Reading an antibody interface with Rpo5

The target is Rpo5, a subunit of DNA-directed RNA polymerase. Its binding site combines helical surfaces, a loop near the N-terminus, and neighboring strands that display aromatic and aliphatic side chains.

Target sequence: MTQELLQNKLVPWHEIVLAPEKDQILKKYGLSQDRLPQLLRDDPIVQALEANRGDLIRIIRNSPTAGMSTYYRIVE

Starting antibody Fv: VH: QVQLQQWGAGLLKPSETLSLTCAVYGGSLSRKIWSWIRQPPGKGLEWIGEITRRGITSYNPSLKSRVTMSVDTSKNQFSLKVSSVTAADTAVYFCARIEYLNGPMDVWGKGTTVTVSS VL: QSVLTQPPSASGTPGQRVSISCSGSSSDFADAFVWWYQQLPGTAPKLLIFLNNKRPSGVPDRFSGSKSGTSASLAISGLRSEDEADYYCAAGDASLGEWVFGTGTKVTVL

A model of the two together, with the target as the first chain:
């Protein structure tokens, strides 16, 4: 699962957003942690990033037609 | 500021095993992906593979049968072995950090020259 | 094996603009992000551009990147003698599960 994830280079960019920046992003966009979509603890992405419960994950996807799109998830 | 320091034997005979080590300073192995890249003399860059702190690997398919990567979390180091070397393995070998899943190599070691004699 | 094709060389005089193309042979490249690396003579590569067109801290804004479909470009405006280096594009190859570097471009400042 995690090994297949590393081999699939079309998987979007995933990064953990750490506490000072996490809080700034939540404030800037008026977001509450309770209302964000979640990533499960056993998600291969969470395991590959060694993410902890409550971490904010930034996801950046490329598309030839739509360009770059940014999404956020919270680790459950 | 994260820095990578690398070392290993620079002169090998054919059929020997290349072994290189990269130490991470100013950061930890956790939550990053660690890679090896090589560059034959006068030629371009070739990705060898990558590894996570938990030992999950992905290797260049053309090298996969001869490549092994490992981590030593207690020393904050990761390593490359290439078995059965030939003159084609002569190159400068770099270690590098990939900070984000499916991201670029954003920090590089200074390189280790490896020469395989005849 | 996937190939990202770049011109082998490019040149300009100080102050000029130099552009370097990067073309993928596979449809996977159209969906991929492109990175650019600068390699000064005798040194390790350095990340120059990420996410097609973003600059890391410390990279001057005279370096810019773009990507459209299967073609990407690096531009160096206001060319300086210290820009004389090899430049590599890179992208992930989903079909082979690998990182692929471009063939490289040597930039010469005349």
């Amino acid at each position: 699962m995690t090994q297949e994830l590393l081999q699939n280079k079309l998987v979007p960019w995933h990064e953990i957003v750490l506490a000072p920046e996490k809080d700034q992003i939540l404030k800037k966009y008026g977001l509450s942690q309770d209302r964000l979509p979640q990533l499960l603890r056993d998600d291969p992405i969470v395991q590959a990033l060694e993410a902890n419960r409550g971490d904010l994950i930034r996801i950046i996807r490329n598309s030839p037609t739509a360009g770059m799109s940014t999404y956020y998830r919270i680790v459950e | 500021q994260v820095q990578l320091q690398q070392w290993g034997a620079g002169l090998l005979k054919p059929s020997e095993t290349l072994s290189l080590t990269c130490a991470v300073y100013g950061g930890s192995l956790s939550r990053k992906i660690w890679s090896w890249i090589r560059q034959p003399p006068g030629k371009g860059l070739e990705w060898i593979g990558e590894i996570t702190r938990r030992g999950i690997t992905s290797y260049n398919p053309s090298l996969k049968s001869r490549v092994t990567m490992s981590v030593d979390t207690s020393k904050n180091q990761f390593s490359l072995k290439v078995s059965s070397v030939t003159a084609a393995d002569t190159a400068v070998y770099f270690c590098a950090r990939i900070e984000y899943l499916n991201g670029p190599m954003d920090v590089w070691g200074k390189g280790t020259t490896v020469t395989v004699s005849s | 094996q996937s190939v990202l094709t770049q011109p082998p060389s490019a040149s300009g005089t100080p102050g000029q603009r130099v552009s370097i193309s990067c073309s993928g042979s596979s449809s996977d490249f159209a969906d991929a992000f492109v990175w650019w690396y600068q390699q000064l003579p005798g040194t390790a590569p350095k990340l120059l551009i990420f996410l097609n067109n973003k600059r890391p801290s410390g990279v001057p804004d005279r370096f810019s990147g773009s990507k459209s479909g299967t073609s990407a470009s690096l531009a160096i405006s206001g060319l300086r003698s210290e820009d004389e280096a090899d430049y590599y594009c890179a992208a992930g190859d989903a079909s082979l599960g690998e990182w692929v570097f471009g063939t490289g471009t040597k930039v010469t400042v005349l």

Residues are numbered sequentially along each chain, not by an antibody scheme. Every structure and outcome here is a computed prediction, with nothing measured in a lab. Each candidate is compared with the baseline, the best design so far.

1. What happens with heavy-chain R31G, in CDR-H1? The substitution is expected to help. Arginine lies against target Ile16 and hydrogen-bonds through its backbone to target Glu50. Glycine gives up the packing but keeps the bond, which needs no side chain. Other contacts shift too, with no clear explanation for the gain. This candidate becomes the baseline.

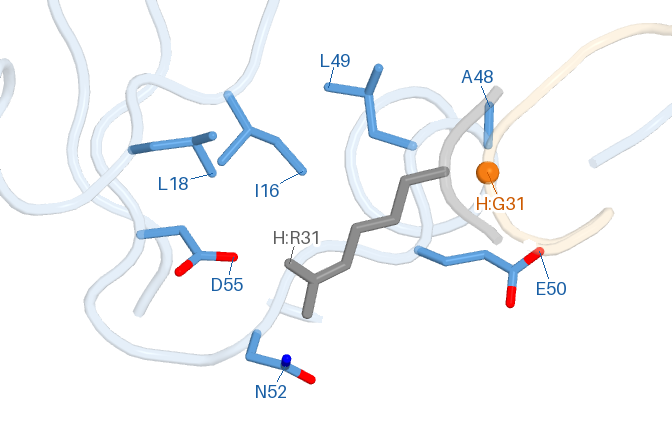
Heavy-chain R31G near target Ile16 and Glu50, with the old side chain gray, the new orange and target residues blue, as in all close-ups. The close-ups each come from a single predicted structure, whose polar contacts are dashed; the description keeps to bonds found in a majority of the models.

2. How does light-chain W99H fare in CDR-L3? It is expected to hurt badly, so the baseline stays. Tryptophan rests against target Lys9, and its broad ring probably covers the lysine's hydrocarbon stem better than histidine can. The candidate cannot be placed reliably on the target, so its own contacts are unknown.

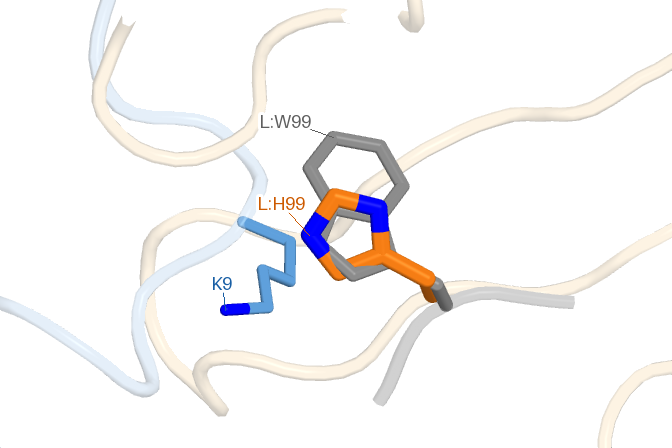
Light-chain W99H, laid onto the earlier design's pose, beside target Lys9.

3. What about light-chain G97D, in the same loop? This is expected to hurt greatly and is set aside. Glycine only grazes target Gln7 and Lys9. An acid near a lysine can look attractive, but the prediction settles on no dependable binding arrangement. The loop may need glycine's small size or backbone freedom.

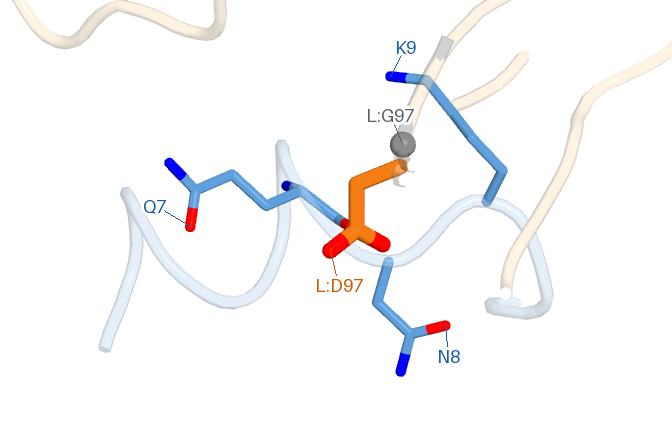
Light-chain G97D near target Gln7, Asn8 and Lys9.

4. What follows from heavy-chain S58N + light-chain D31Y? Together they are expected to help. In CDR-H2, asparagine keeps serine's contact with target Leu6 and also reaches Gln7. In CDR-L1, tyrosine trades a backbone hydrogen bond to target Asn62 for packing against Pro64, which light-chain Ala30 now touches too. Aromatic rings often sit well on proline, though either substitution could account for the gain. Both enter the baseline.

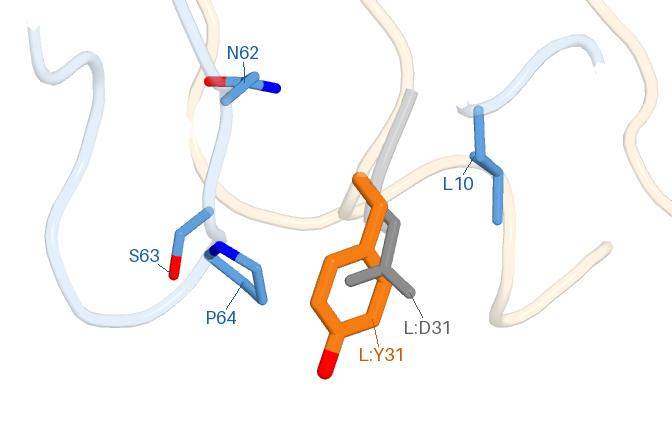
Light-chain D31Y with target Leu10, Asn62 and Pro64.

5. How does heavy-chain G103W + light-chain D93Q compare? The pair is expected to hurt severely. In CDR-H3, glycine just brushes target Trp13, whereas tryptophan lies against Trp13 and Glu15 and bonds to the His14 backbone. However, heavy-chain Tyr100 leaves target Trp13 and Glu15 for Ile45 and Ala48, and heavy-chain Arg53 loses its salt bridge to target Glu50. The CDR-L3 position stays at the fringe of target Lys9. The added ring seems to displace a useful neighbor, and neither substitution is kept.

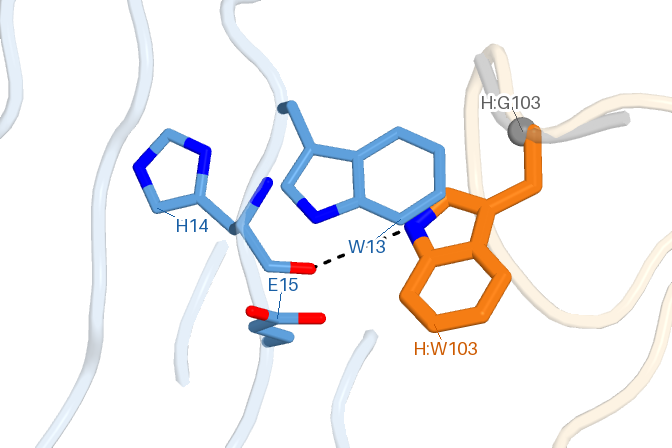
Heavy-chain G103W beside target Trp13, His14 and Glu15.

6. What does light-chain F33H do in CDR-L1? It is expected to hurt. Phenylalanine spans target Trp13, Ile60, Arg61, Asn62 and Met68. Histidine adds a hydrogen bond to the Ile60 backbone but no longer reaches Trp13 or Met68. This patch appears to favor nonpolar coverage over an extra polar bond, and phenylalanine stays.

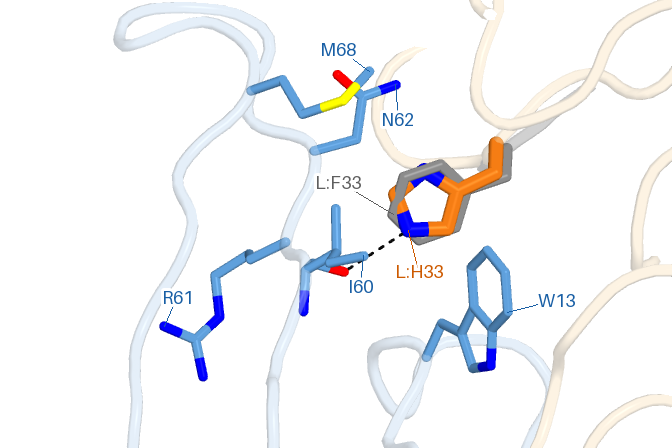
Light-chain F33H among target Trp13, Ile60, Arg61, Asn62 and Met68.

7. Where does heavy-chain N102G + light-chain A32S lead? This candidate is expected to help and becomes the baseline. In CDR-H3, asparagine bonds to the target backbone at Asn8, Lys9 and Val11, while glycine makes only glancing contact. Next door, heavy-chain Leu101 leaves target Leu6, settles against His14 and Ile45, and pairs its backbone with that of His14. The CDR-L1 serine keeps alanine's backbone bond to target Asn62. Glycine may let CDR-H3 seat better, although its effect is not separated from serine's.

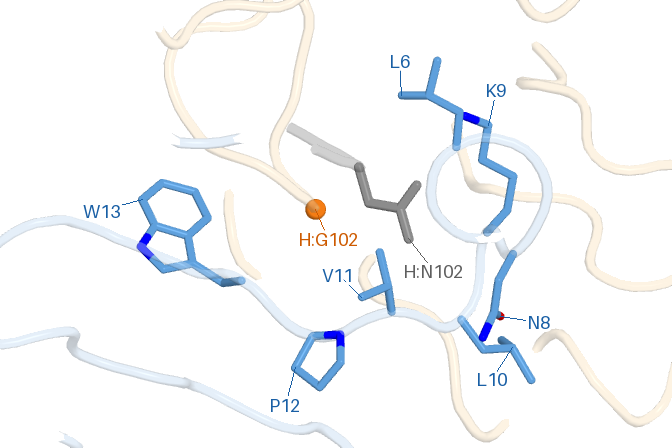
Heavy-chain N102G near target Asn8, Lys9, Val11, Pro12 and Trp13.

8. What comes of heavy-chain T52Y + R53N in CDR-H2? They are expected to hurt substantially and are dropped. Tyrosine retains threonine's contact with target Leu6, bonds to its backbone and reaches Ala48, but heavy-chain Ile33 and Asn58 lose their packing against that leucine. Asparagine reduces the salt bridge with target Glu50 to a hydrogen bond. Crowding, lost charge pairing or both could be responsible.

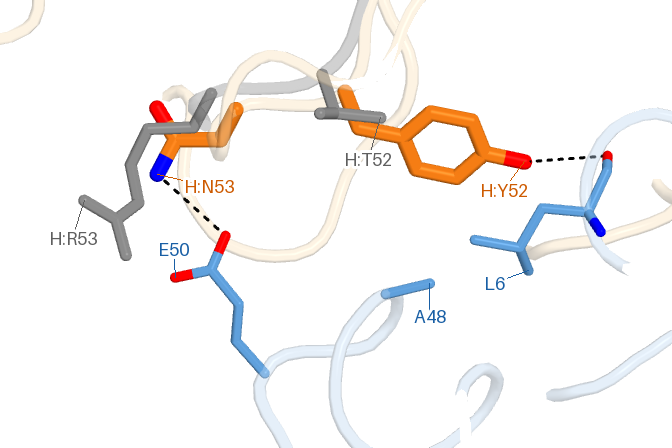
Heavy-chain T52Y + R53N with target Leu6, Ala48 and Glu50.

9. And heavy-chain R54Y + N58S, also in CDR-H2? The combination is expected to hurt. Tyrosine replaces arginine's salt bridge to target Glu50 with packing and a hydrogen bond. Serine still touches target Leu6 and gains a bond to Lys9, but lacks asparagine's Gln7 contact and its bond to the Leu6 backbone. The new interactions apparently fall short of the old, and the baseline holds.

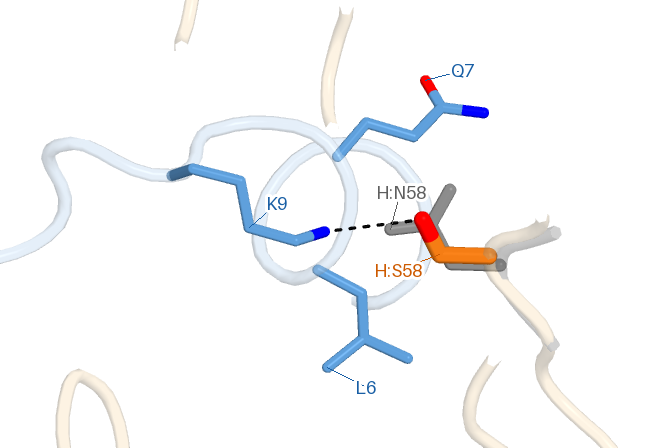
Heavy-chain N58S beside target Leu6, Gln7 and Lys9.

10. How does the interface respond to heavy-chain E50F + T57M? These CDR-H2 substitutions are expected to hurt sharply. Phenylalanine touches target Leu6 and Leu10 but cannot reproduce glutamate's salt bridge to Lys9. Methionine leans on target Gln3 without the backbone bond that threonine makes. The antibody also shifts on the target. Losing the charge pair is a plausible cause, though not an isolated one, and neither substitution is retained.

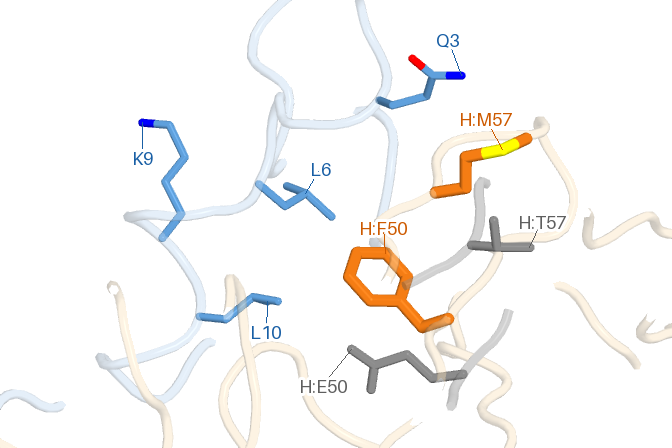
Heavy-chain E50F + T57M with target Gln3, Leu6, Lys9 and Leu10.

11. What of heavy-chain E50Y + light-chain E98Y? This pair is also expected to hurt badly and is left behind. The heavy-chain tyrosine bonds to the backbone of target Leu6, but the salt bridge to Lys9 disappears, as does the packing of heavy-chain Ile33 and Asn58 against that leucine. The CDR-L3 tyrosine loses glutamate's faint contact with target Lys9. Taken with the previous candidate, this suggests that heavy-chain position 50 suits an acid better than a bulky ring.

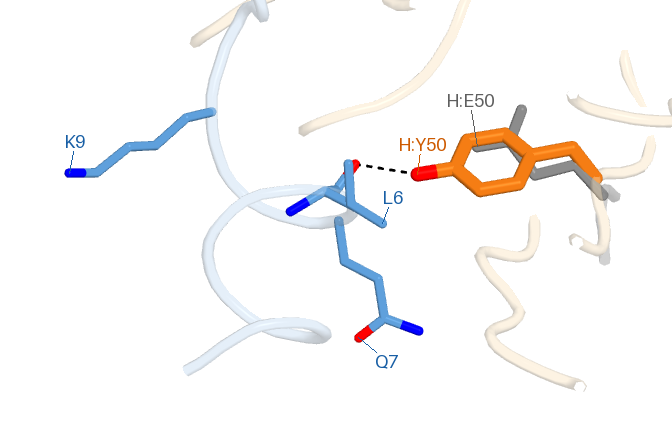
Heavy-chain E50Y near target Leu6, Gln7 and Lys9.

12. What is the effect of heavy-chain L101S + G102N in CDR-H3? It is expected to hurt a great deal, leaving the baseline in place. Leucine fits among target Leu5, Val11, His14 and Ile45, whereas serine hardly reaches the surface and loses the backbone bond to His14. Asparagine regains bonds to the target backbone at Asn8 and Val11. Since earlier baselines accommodate that asparagine, the missing hydrophobic side chain probably contributes, though the effects are mixed here.

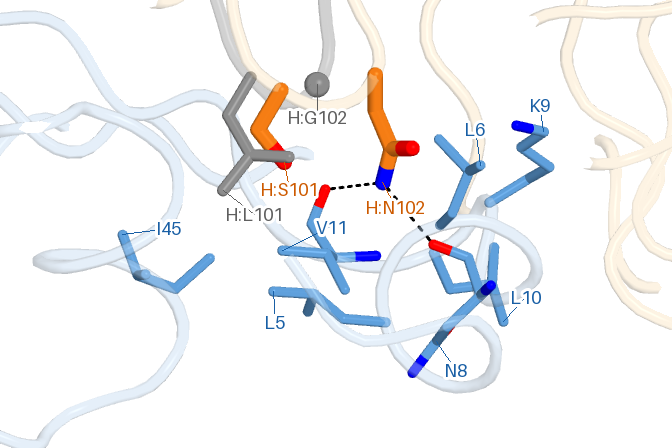
Heavy-chain L101S + G102N with target Leu5, Asn8, Lys9, Val11 and Ile45.

13. How does heavy-chain I56T perform in CDR-H2? It is expected to make little difference. Isoleucine contacts target Thr2 and Gln3, and threonine keeps both while adding Leu6. Either branched side chain seems to suit this partly polar end of the helix. The baseline keeps isoleucine.

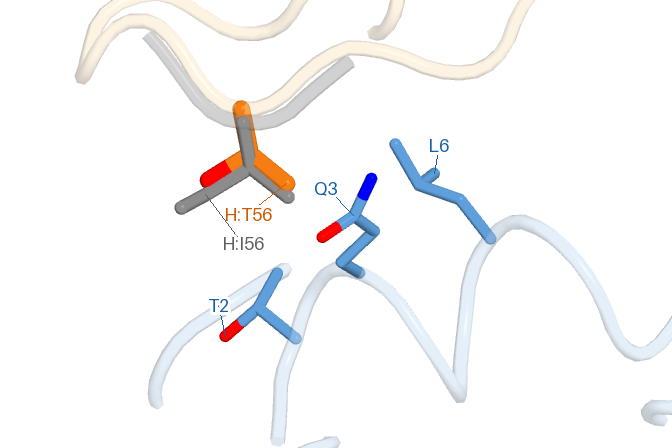
Heavy-chain I56T beside target Thr2, Gln3 and Leu6.

14. What happens with heavy-chain R54Q + L101I? The pair is expected to be about neutral and is not adopted. Glutamine exchanges the salt bridge to target Glu50 for a bond to the Gln47 backbone. Isoleucine preserves the backbone pairing with target His14 while its side chain moves to Ala48 and Leu49. Unless opposing effects cancel, this suggests that heavy-chain Arg54 is replaceable and that another aliphatic residue can serve at position 101.

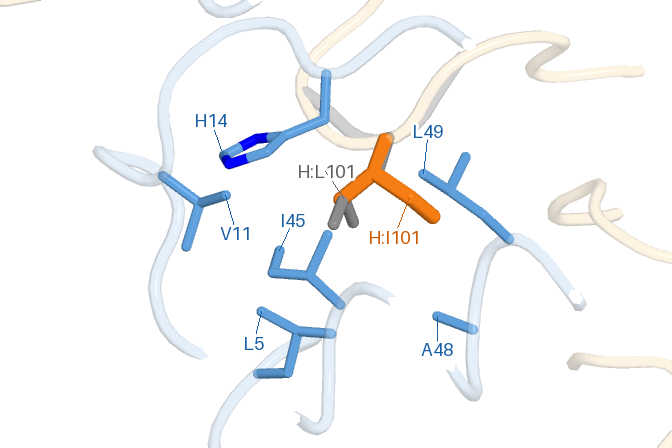
Heavy-chain L101I among target Leu5, Val11, His14, Ile45, Ala48 and Leu49.

15. How does heavy-chain R53G + light-chain L51I fare? It is expected to hurt, so the baseline is unchanged. Glycine loses arginine's salt bridge to target Glu50 and makes no lasting contact, although heavy-chain Ser30 picks up a hydrogen bond to that glutamate. In CDR-L2, isoleucine stays on target Trp13 but swaps Ile60 for Met68. Either the lost charge or the altered packing could explain the decline.

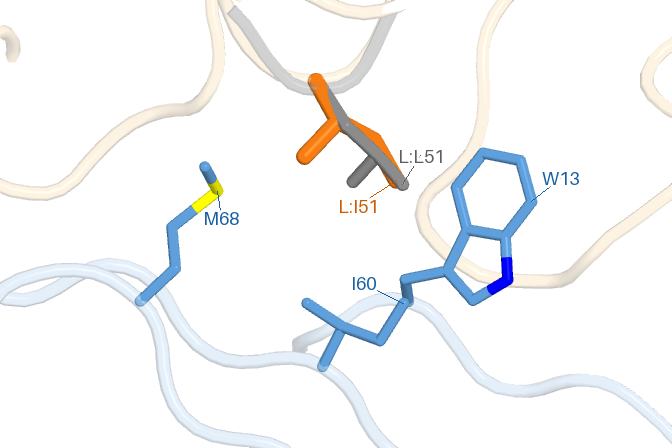
Light-chain L51I with target Trp13, Ile60 and Met68.

The best design overall is candidate 7, which carries heavy-chain R31G + S58N + N102G and light-chain D31Y + A32S. Its interface is confidently modelled and is predicted to be far better than that of the starting design.

Final sequence: VH: QVQLQQWGAGLLKPSETLSLTCAVYGGSLSGKIWSWIRQPPGKGLEWIGEITRRGITNYNPSLKSRVTMSVDTSKNQFSLKVSSVTAADTAVYFCARIEYLGGPMDVWGKGTTVTVSS VL: QSVLTQPPSASGTPGQRVSISCSGSSSDFAYSFVWWYQQLPGTAPKLLIFLNNKRPSGVPDRFSGSKSGTSASLAISGLRSEDEADYYCAAGDASLGEWVFGTGTKVTVL

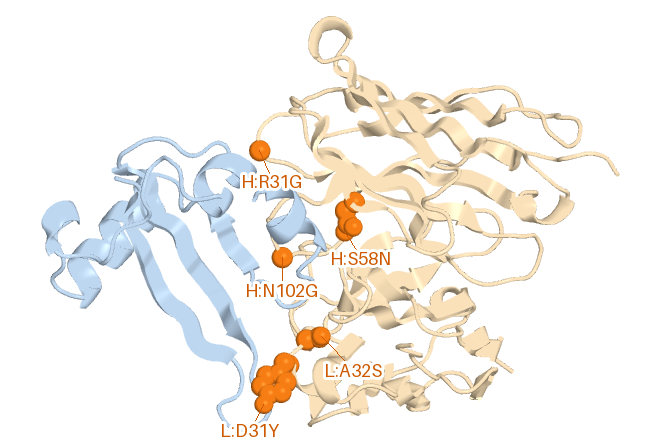
The whole final complex, with the target pale blue, the binder pale orange and side chains that differ from the start shown as orange spheres.

Against Rpo5, the predictions favor nonpolar coverage of the strands. Heavy-chain Tyr100 and Pro104 and light-chain Trp35, Phe50 and Leu51 surround target Trp13, while light-chain Phe33 covers target Ile60 and Met68, and light-chain Tyr31 meets target Pro64. Heavy-chain position 101 appears to want an aliphatic side chain, with its backbone paired to target His14 and, in the best design, glycine beside it.

They also favor well-placed charges. Target Lys9 is met by acidic heavy-chain Glu50 and the broad ring of light-chain Trp99, and target Glu50 by heavy-chain Arg53, with Arg54 seemingly more negotiable. Modestly sized side chains at heavy-chain positions 33, 52 and 58 share target Leu6.

The predictions argue against replacing light-chain Gly97 with an acid, or light-chain Phe33 or Trp99 with histidine. Less directly, because the evidence comes from paired substitutions, they disfavor bulky rings at heavy-chain positions 50, 52 and 103, where new contacts come with the loss of those made by neighbors.